# Mutating a nanobody against an HxlR-type helix-turn-helix protein

An arginine sits in a loop of the target, a bacterial HTH hxlR-type domain-containing protein, just two residues from an oppositely charged aspartate. This pair, with neighbouring helices and strands, forms the site for a nanobody binder. All structures and outcomes described here are computed, and none is measured.

Target sequence: MAQRRGEEIERCRSVSTIQRMIGGKWKIEILFYIALKDVRHFGQLRRCIGNISESTLSKQLKELVEDGFLARTDFGEVPPRVEYALTPRGESFVPILLAMKQWGEAELGL

Starting nanobody: QVQLQESGGGLVQPGGSLRLSCTASESIFNLLNVGWYRQISGKERELVARIFIPVDVPDYSDSVKGRFTITRDNTKNTVYLQMNSLKRGDTAVYYCNAEILDDEIVQRIWGQGTQVTVSS

Folding the sequences together gives this model.
Amino acid sequence: MAQRRGEEIERCRSVSTIQRMIGGKWKIEILFYIALKDVRHFGQLRRCIGNISESTLSKQLKELVEDGFLARTDFGEVPPRVEYALTPRGESFVPILLAMKQWGEAELGL
Amino acid sequence: QVQLQESGGGLVQPGGSLRLSCTASESIFNLLNVGWYRQISGKERELVARIFIPVDVPDYSDSVKGRFTITRDNTKNTVYLQMNSLKRGDTAVYYCNAEILDDEIVQRIWGQGTQVTVSS
Repeated sequence: MAQRRGEEIERCRSVSTIQRMIGGKWKIEILFYIALKDVRHFGQLRRCIGNISESTLSKQLKELVEDGFLARTDFGEVPPRVEYALTPRGESFVPILLAMKQWGEAELGL
Repeated sequence: QVQLQESGGGLVQPGGSLRLSCTASESIFNLLNVGWYRQISGKERELVARIFIPVDVPDYSDSVKGRFTITRDNTKNTVYLQMNSLKRGDTAVYYCNAEILDDEIVQRIWGQGTQVTVSS
């Protein structure tokens, strides 16, 4: 029987799960603006990020809500007011967001 | 309902210091975050500083970094904002703010505000 290749490495489930949850192109940036720049509204997020389509932002916000990072509150107003805020899971991710920012400043000169 | 009570505002000269207090009617450990926003006359309310409670991490706006320090005393359910090196541009009404998770909705809670005036 052929032996397994000596170079196979088991997939890390925690890392692969995190990548599925926050690996969307804009999700880290969405979380950063909501957590650390006091951004709460769809329009603000779109302006801050810049080159994201409405449909992409809507989908990624929905996924972050479904994955428990964000809470969405519809205040029922006219014109509509909808806010996004961190949940307890979302707040537990803040130290990781800060570490990313610090790394980028130190290593990339940004 | 959680209630927030601010104190410590007043009149101070440029370069002076003030310390604001915000006391919650319940344990701070029940809150997601607690901090201060301010409203400069003619402008919208803006974040000054807050503490993310579960991770005990402070967050400051760029305009106050290095001058203001937010701390908490869990035994008194109180959060403090030490404001040093005050500038005329810091004149505002300062509001304590907290967020709480209630039935999967994050609700914002506001104090009544305390006036800070920096004037020679």

Numbering runs sequentially along each chain and follows no antibody scheme.

The arginine is the target's R40, and the aspartate is its D38. In the starting model, the binder's E99 forms a salt bridge with R40, and its framework Y37 hydrogen bonds to D38. CDR1 meets the target's P88 and E91, CDR2 covers a helical patch including L36, V94 and P95, and CDR3 reaches the strand residues A71, T73 and A85. Each candidate is made from the baseline, the best design so far, and compared with it.

## F52->W + E99->D

The F52->W + E99->D candidate is predicted to be a far worse binder than the baseline. The binder's F52, in CDR2, rests against the target's L36, E91 and V94, while E99, in CDR3, pairs with the target's R40. With the ring enlarged and the acid shortened, the model finds no reliable complex, and this result alone cannot separate the two mutations.

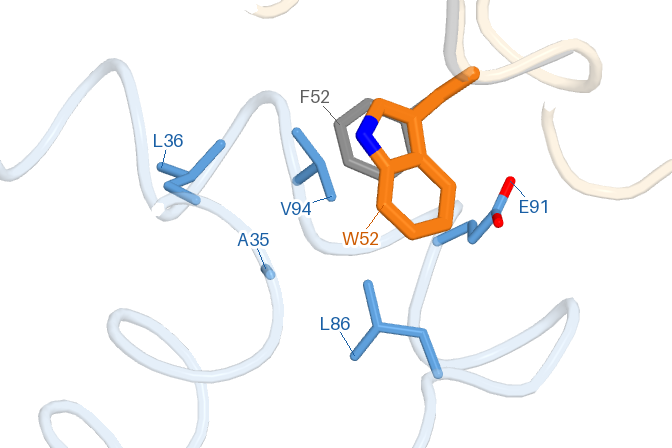
F52->W, overlaid on the baseline pose near target A35, L36, L86, E91 and V94, with the old side chain gray, the new one orange and target residues blue. Each close-up shows one of several predicted models, with close polar atoms joined by dashes; the text follows the consensus of the predictions, so the two can differ.

## F52->W

Versus the baseline, F52->W alone is predicted to give a much weaker binder. Again no dependable pose emerges, so the tryptophan suffices for the loss. Its double ring may be hard to accommodate against the target's L36 and V94 with the surrounding loop as it stands.

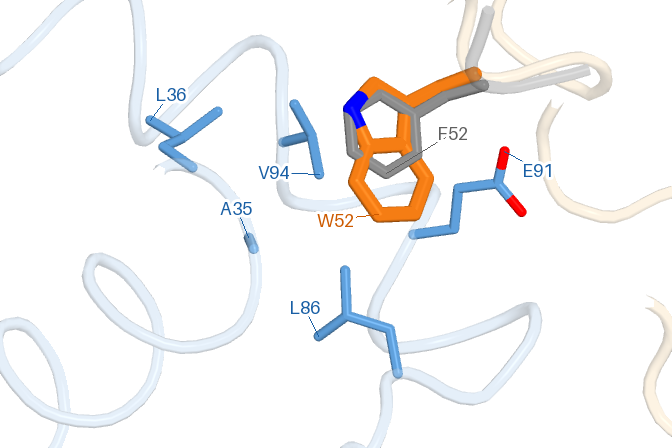
F52->W beside target A35, L36, L86, E91 and V94.

## D56->N + E99->D + E104->R

If D56->N + E99->D + E104->R is introduced, predicted binding improves greatly. The binder's D99 keeps the salt bridge to the target's R40, and in this model no longer crowds the like-charged E91 of the target. Nearby, the binder's R50 gains a salt bridge to the target's D38, and its D59 settles against the target's L36.

Binder position 56, in CDR2, makes no consistent contact, and position 104, in CDR3, only grazes the target's A71 with either side chain. The contacts point to the shorter acid, although the three mutations share the result. This candidate becomes the baseline.

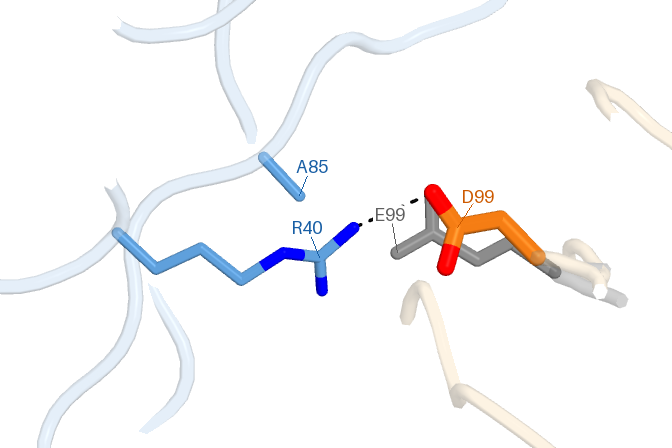
E99->D with target R40 and A85.

## F52->W + I105->T

Set against the new baseline, F52->W + I105->T is computed to bind far less well. The mutations enlarge the ring facing the target's L36 and V94 and put a hydroxyl where CDR3 meets the target's T73. No trustworthy complex results. Since tryptophan has already had this effect alone, little can be inferred about the threonine.

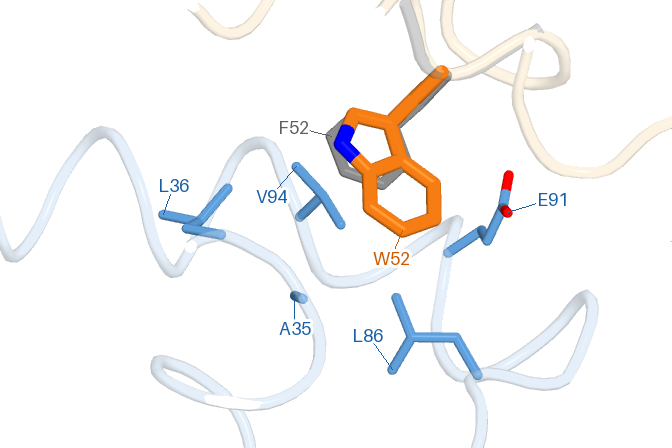
F52->W, overlaid on the baseline pose near target L36, E91 and V94.

## V55->T

Engineered into the baseline, V55->T sharply loosens predicted binding. The binder's V55, in CDR2, lies against the target's helical S92 and P95, and the mutant cannot be placed with confidence. Threonine has nearly the shape of valine but trades a methyl for a hydroxyl. The likely cost is burying that polar group against a proline ring, which offers it no hydrogen bond.

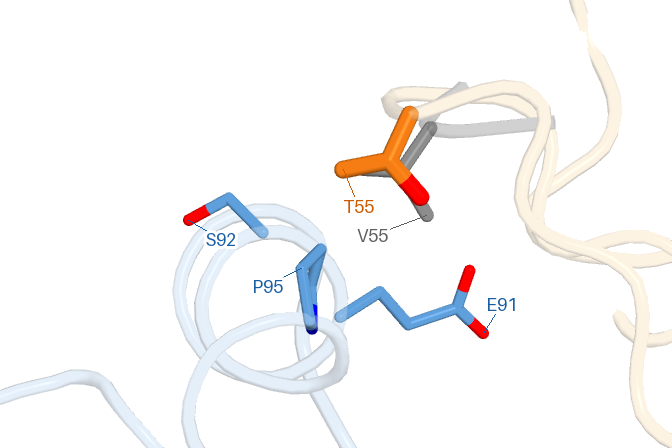
V55->T with target E91, S92 and P95.

## L32->Y + V57->L + D59->N

The binder carrying L32->Y + V57->L + D59->N underperforms the baseline by a wide predicted margin. Beforehand, L32 in CDR1 contacts the target's P88, while in CDR2 V57 skims the target's V94, P95 and L98, and D59 meets its L36. Two side chains grow and one loses its charge. With no settled pose to inspect, the cause stays open.

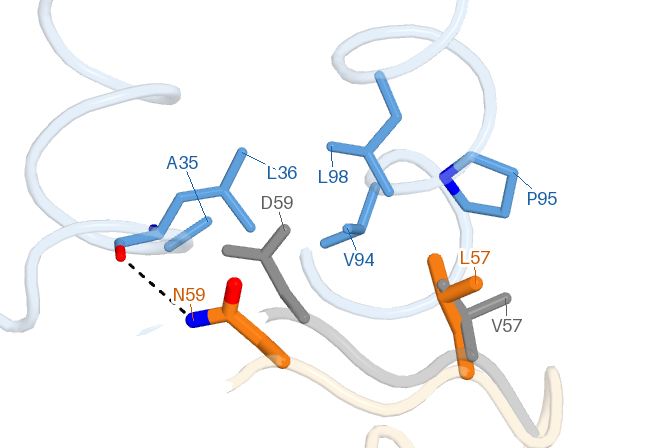
V57->L + D59->N with target A35, L36, V94, P95 and L98.

## F52->W in the D99 background

On the current baseline, F52->W is again predicted to make a far worse binder. The phenylalanine's contacts with the target's L36, E91 and V94 give way to an uncertain pose. The improved charge pairing elsewhere evidently does not compensate for the larger ring.

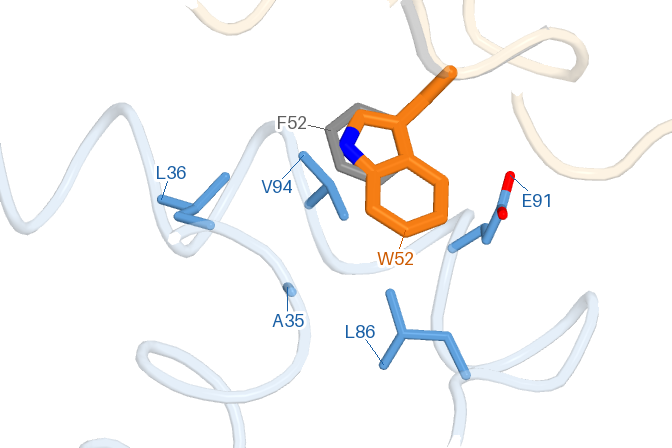
F52->W, overlaid on the baseline pose near target L36, L86, E91 and V94.

## I105->T

Versus the baseline, the I105->T candidate is predicted to be the weaker binder. Threonine still touches the target's T73, but probably covers that strand with less nonpolar surface than isoleucine does. Elsewhere, the binder's R50 fits less closely against the target's D38, and its R108 comes against the like-charged R40 of the target.

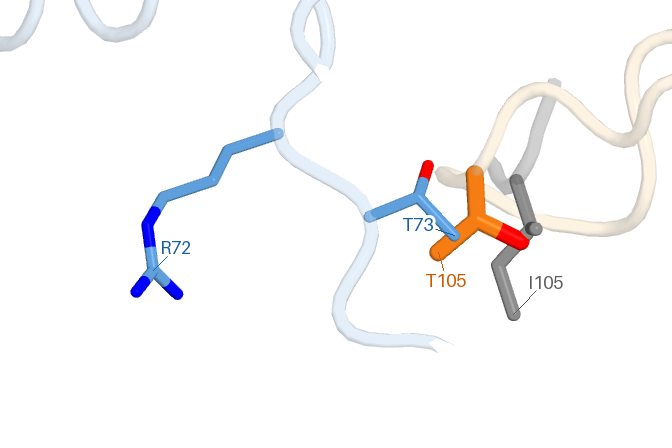
I105->T with target R72 and T73.

## F52->W + P58->T

If F52->W + P58->T is introduced, predicted binding stays about the same. This time the binder's W52 keeps the contacts with the target's L36, E91 and V94. Position 58 only brushes the target's L98, but its neighbours engage: the binder's V57 meets the target's P95 and L98, and its D59 also reaches L98. The binder's L32 leaves the target's P88, and R50 sits less snugly on the target's D38.

Since F52->W alone fares so poorly, P58->T accounts for the recovery, perhaps because removing proline lets CDR2 adjust around the larger ring. The baseline is retained.

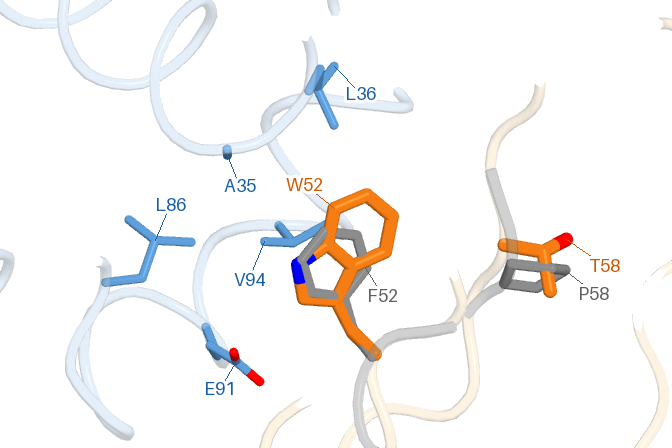
F52->W + P58->T, with target A35, L36, L86, E91 and V94 drawn.

## R50->N

Compared with the baseline, R50->N is computed to be far inferior in binding. The binder's R50, in CDR2, lies against the target's D38 and forms a salt bridge with it. Asparagine is shorter and neutral, and yields no credible complex. That salt bridge appears to outweigh the arginine's proximity to the target's R40.

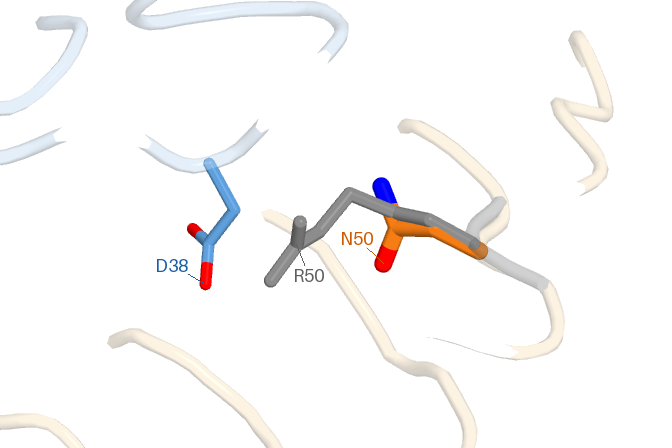
R50->N, overlaid on the baseline pose near target D38.

## F52->I

Engineered into the baseline, F52->I greatly loosens modelled binding, leaving the pose unresolved. Isoleucine is hydrophobic, but it is smaller than phenylalanine and branches close to the backbone. Spanning the target's L36, E91 and V94 probably takes the reach and flat face of an aromatic ring.

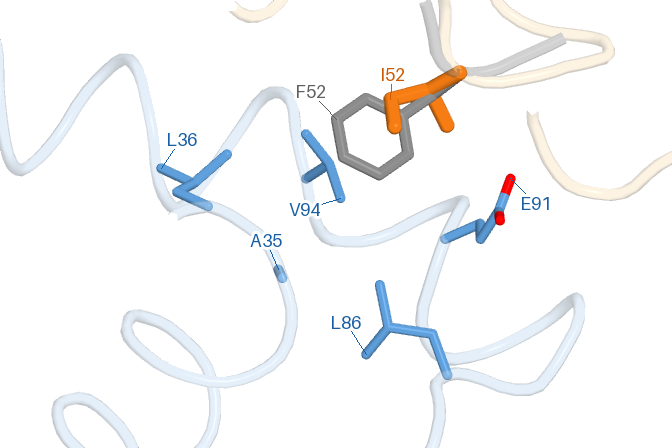
F52->I, overlaid on the baseline pose near target L36, E91 and V94.

## L32->F + V57->A + R108->K

The binder carrying L32->F + V57->A + R108->K is expected to bind far more weakly than the baseline. The mutations put a ring where L32 meets the target's P88, trim V57 beside the target's P95, and replace a CDR3 arginine that forms a salt bridge with the target's D38. Lysine keeps the charge but offers different hydrogen-bond geometry. No reliable structure is available to single out a cause.

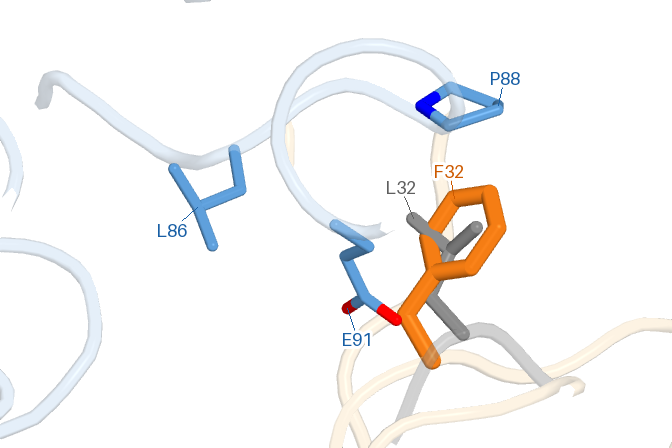
L32->F, overlaid on the baseline pose near target L86, P88 and E91.

## R50->Y + D59->L + R104->S

The R50->Y + D59->L + R104->S candidate is predicted to be a much worse binder than the baseline. The binder's Y50 loses the salt bridge to the target's D38 and merely grazes its R40. L59 still meets the target's L36, though the binder's F52 no longer does, and S104 remains marginal beside the target's A71. Losing the positive charge at 50 is a plausible cause, consistent with R50->N, but is not isolated here.

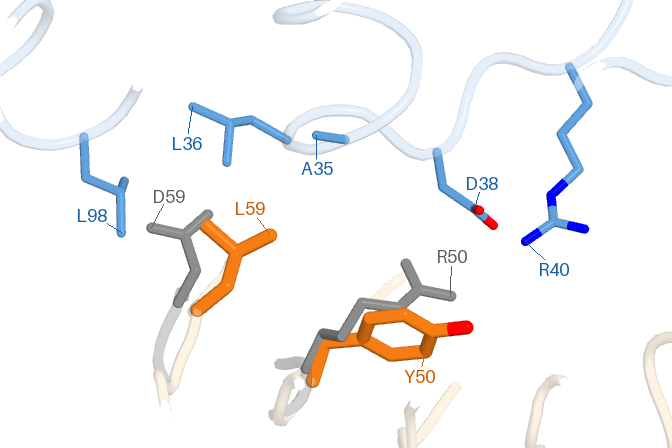
R50->Y + D59->L with target A35, L36, D38, R40 and L98.

## D99->E

Versus the baseline, the D99->E reversion is predicted to be far the weaker binder. Glutamate still pairs with the target's R40, but its extra methylene brings the charge near the target's E91. The salt bridge from the binder's R50 to the target's D38 disappears, and the binder's R108 presses against R40 again. This single mutation shows that aspartate matters in the earlier triple mutant, apparently because side-chain length organizes the surrounding charges.

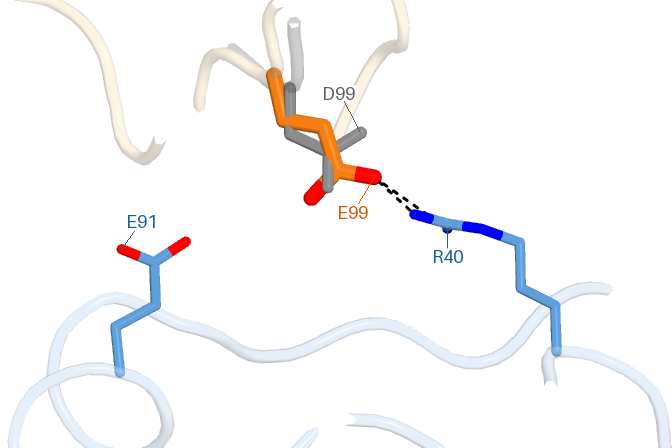
D99->E with target R40 and E91.

## N33->Q + P54->Y + V57->L

If N33->Q + P54->Y + V57->L is introduced, predicted binding weakens greatly. In CDR1, the longer Q33 loses the hydrogen bond that N33 makes to the target's E91. In CDR2, Y54 gains contacts with the target's P88 and S92 and a backbone hydrogen bond with its E91, while L57 stays peripheral. However, the binder's F52 and D59 both lose the target's L36. The new contacts seem to come at the cost of the loop's established seating.

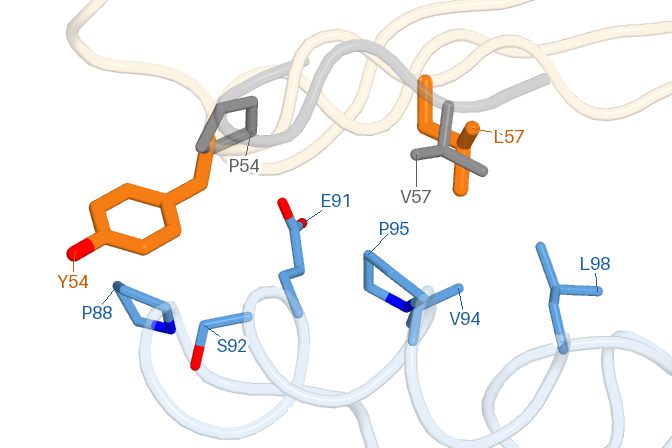
P54->Y + V57->L with target P88, E91, S92, V94, P95 and L98.

## N33->D + D99->F + R108->Q

Set against the baseline, N33->D + D99->F + R108->Q is computed to bind far less well, with no convincing pose. The binder's D33 puts an acid where asparagine hydrogen bonds to the target's acidic E91. F99 and Q108 remove the charges that pair with the target's R40 and D38, respectively. Each is a plausible liability, and their shares cannot be separated.

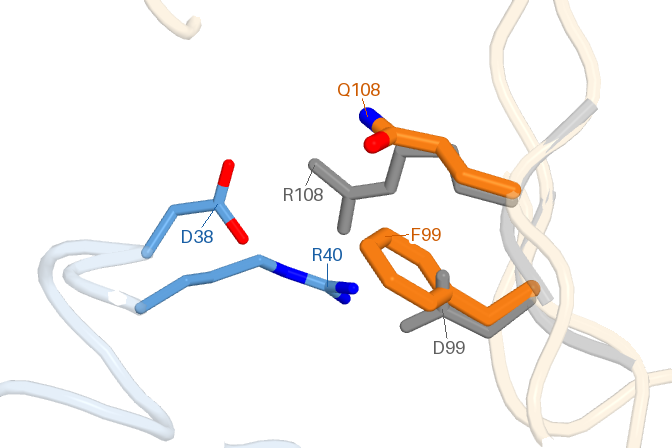
D99->F + R108->Q, overlaid on the baseline pose near target D38 and R40.

## L101->F

Engineered into the baseline, L101->F tightens predicted binding. Leucine at this CDR3 position touches the target's P88, whereas phenylalanine covers both T87 and P88. A flat aromatic face often sits well against a proline ring, which may explain the gain. The binder's L32 also gains contact with the target's E91, and its V106 adds a backbone hydrogen bond with the target's T73. This candidate becomes the baseline.

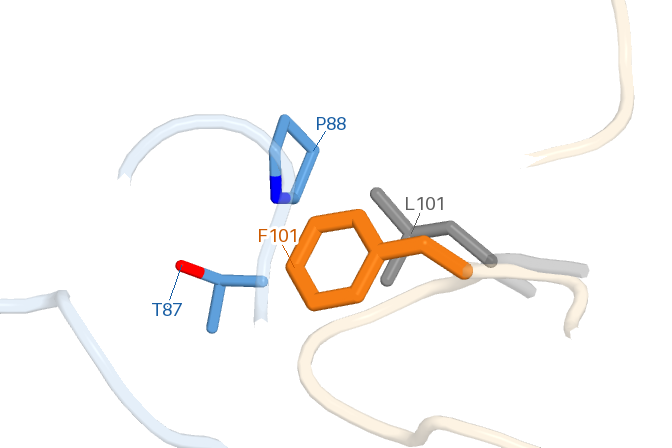
L101->F with target T87 and P88.

## V55->F + F101->Y + Q107->E

The binder carrying V55->F + F101->Y + Q107->E underperforms the baseline in predicted binding. Its Y101 retains the target's T87 and P88, and E107 in CDR3 makes a new contact with the target's F75. However, F55 keeps only the target's S92 and loses P95, and the binder's N33 exchanges its hydrogen bond to the target's E91 for one involving backbone. A poorer fit at 55 is a reasonable suspect, though unproven.

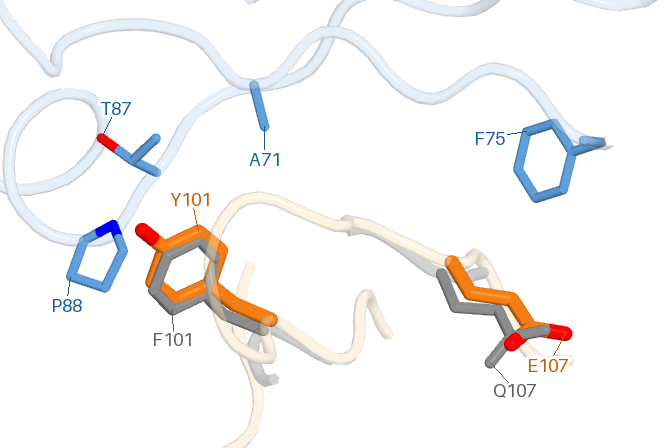
F101->Y + Q107->E with target A71, F75, T87 and P88.

## P54->A + P58->T

The P54->A + P58->T candidate is predicted to be a better binder than the baseline. Direct contacts explain little: the binder's A54 gives up a faint touch on the target's E91, and T58 only skims the target's L98. Removing two prolines may let CDR2 settle more favourably, echoing the effect of P58->T alongside W52, but neither mutation is tested alone here. Both are carried forward.

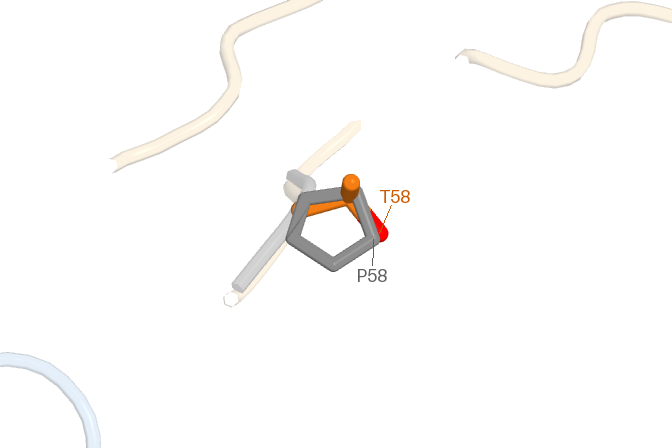
Close-up of P58->T, with no target residue near enough to be drawn.

## The resulting design

The best design carries P54->A + D56->N + P58->T + E99->D + L101->F + E104->R. Its interface is modelled with confidence, and it is predicted to bind far better than the starting nanobody.

Final sequence: QVQLQESGGGLVQPGGSLRLSCTASESIFNLLNVGWYRQISGKERELVARIFIAVNVTDYSDSVKGRFTITRDNTKNTVYLQMNSLKRGDTAVYYCNADIFDDRIVQRIWGQGTQVTVSS

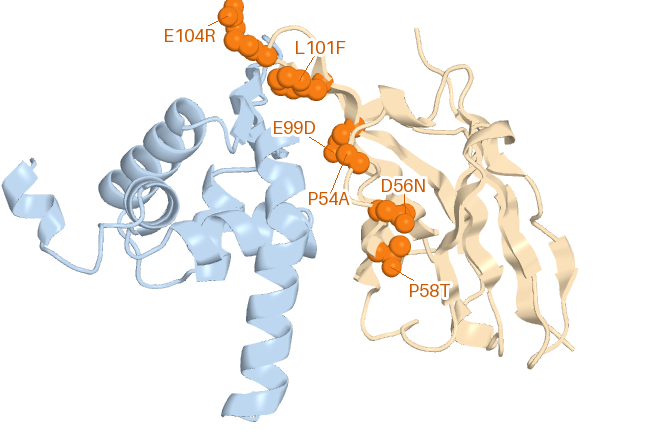
The whole final complex, with the target pale blue, the binder pale orange and side chains that differ from the start as orange spheres.

## What this target wants from a binder

At the target's charged loop, the predictions favor a short acid at binder position 99 to pair with R40, and arginine at 50 to pair with D38. The binder's Y37 and R108 also engage D38, and its N33 hydrogen bonds to the target's E91. Some like-charge proximity is tolerated: in the final model, the binder's D99 lies near the target's E91, and its R108 near the target's R40.

For packing, the predictions favor phenylalanine at binder position 52 against the target's L36 and V94, and a compact nonpolar valine at 55 against S92 and P95. They also favor phenylalanine at 101 over the target's T87 and P88, and isoleucine at 105 against its T73. Replacing the CDR2 prolines at 54 and 58 together with alanine and threonine is favored, despite their scant contact with the target.

The predictions argue against lengthening the acid at binder position 99, removing the charge at 50, putting threonine at 55 or 105, and replacing the ring at 52 with isoleucine. Tryptophan at 52 is tolerated only alongside P58->T, and even then brings no predicted gain.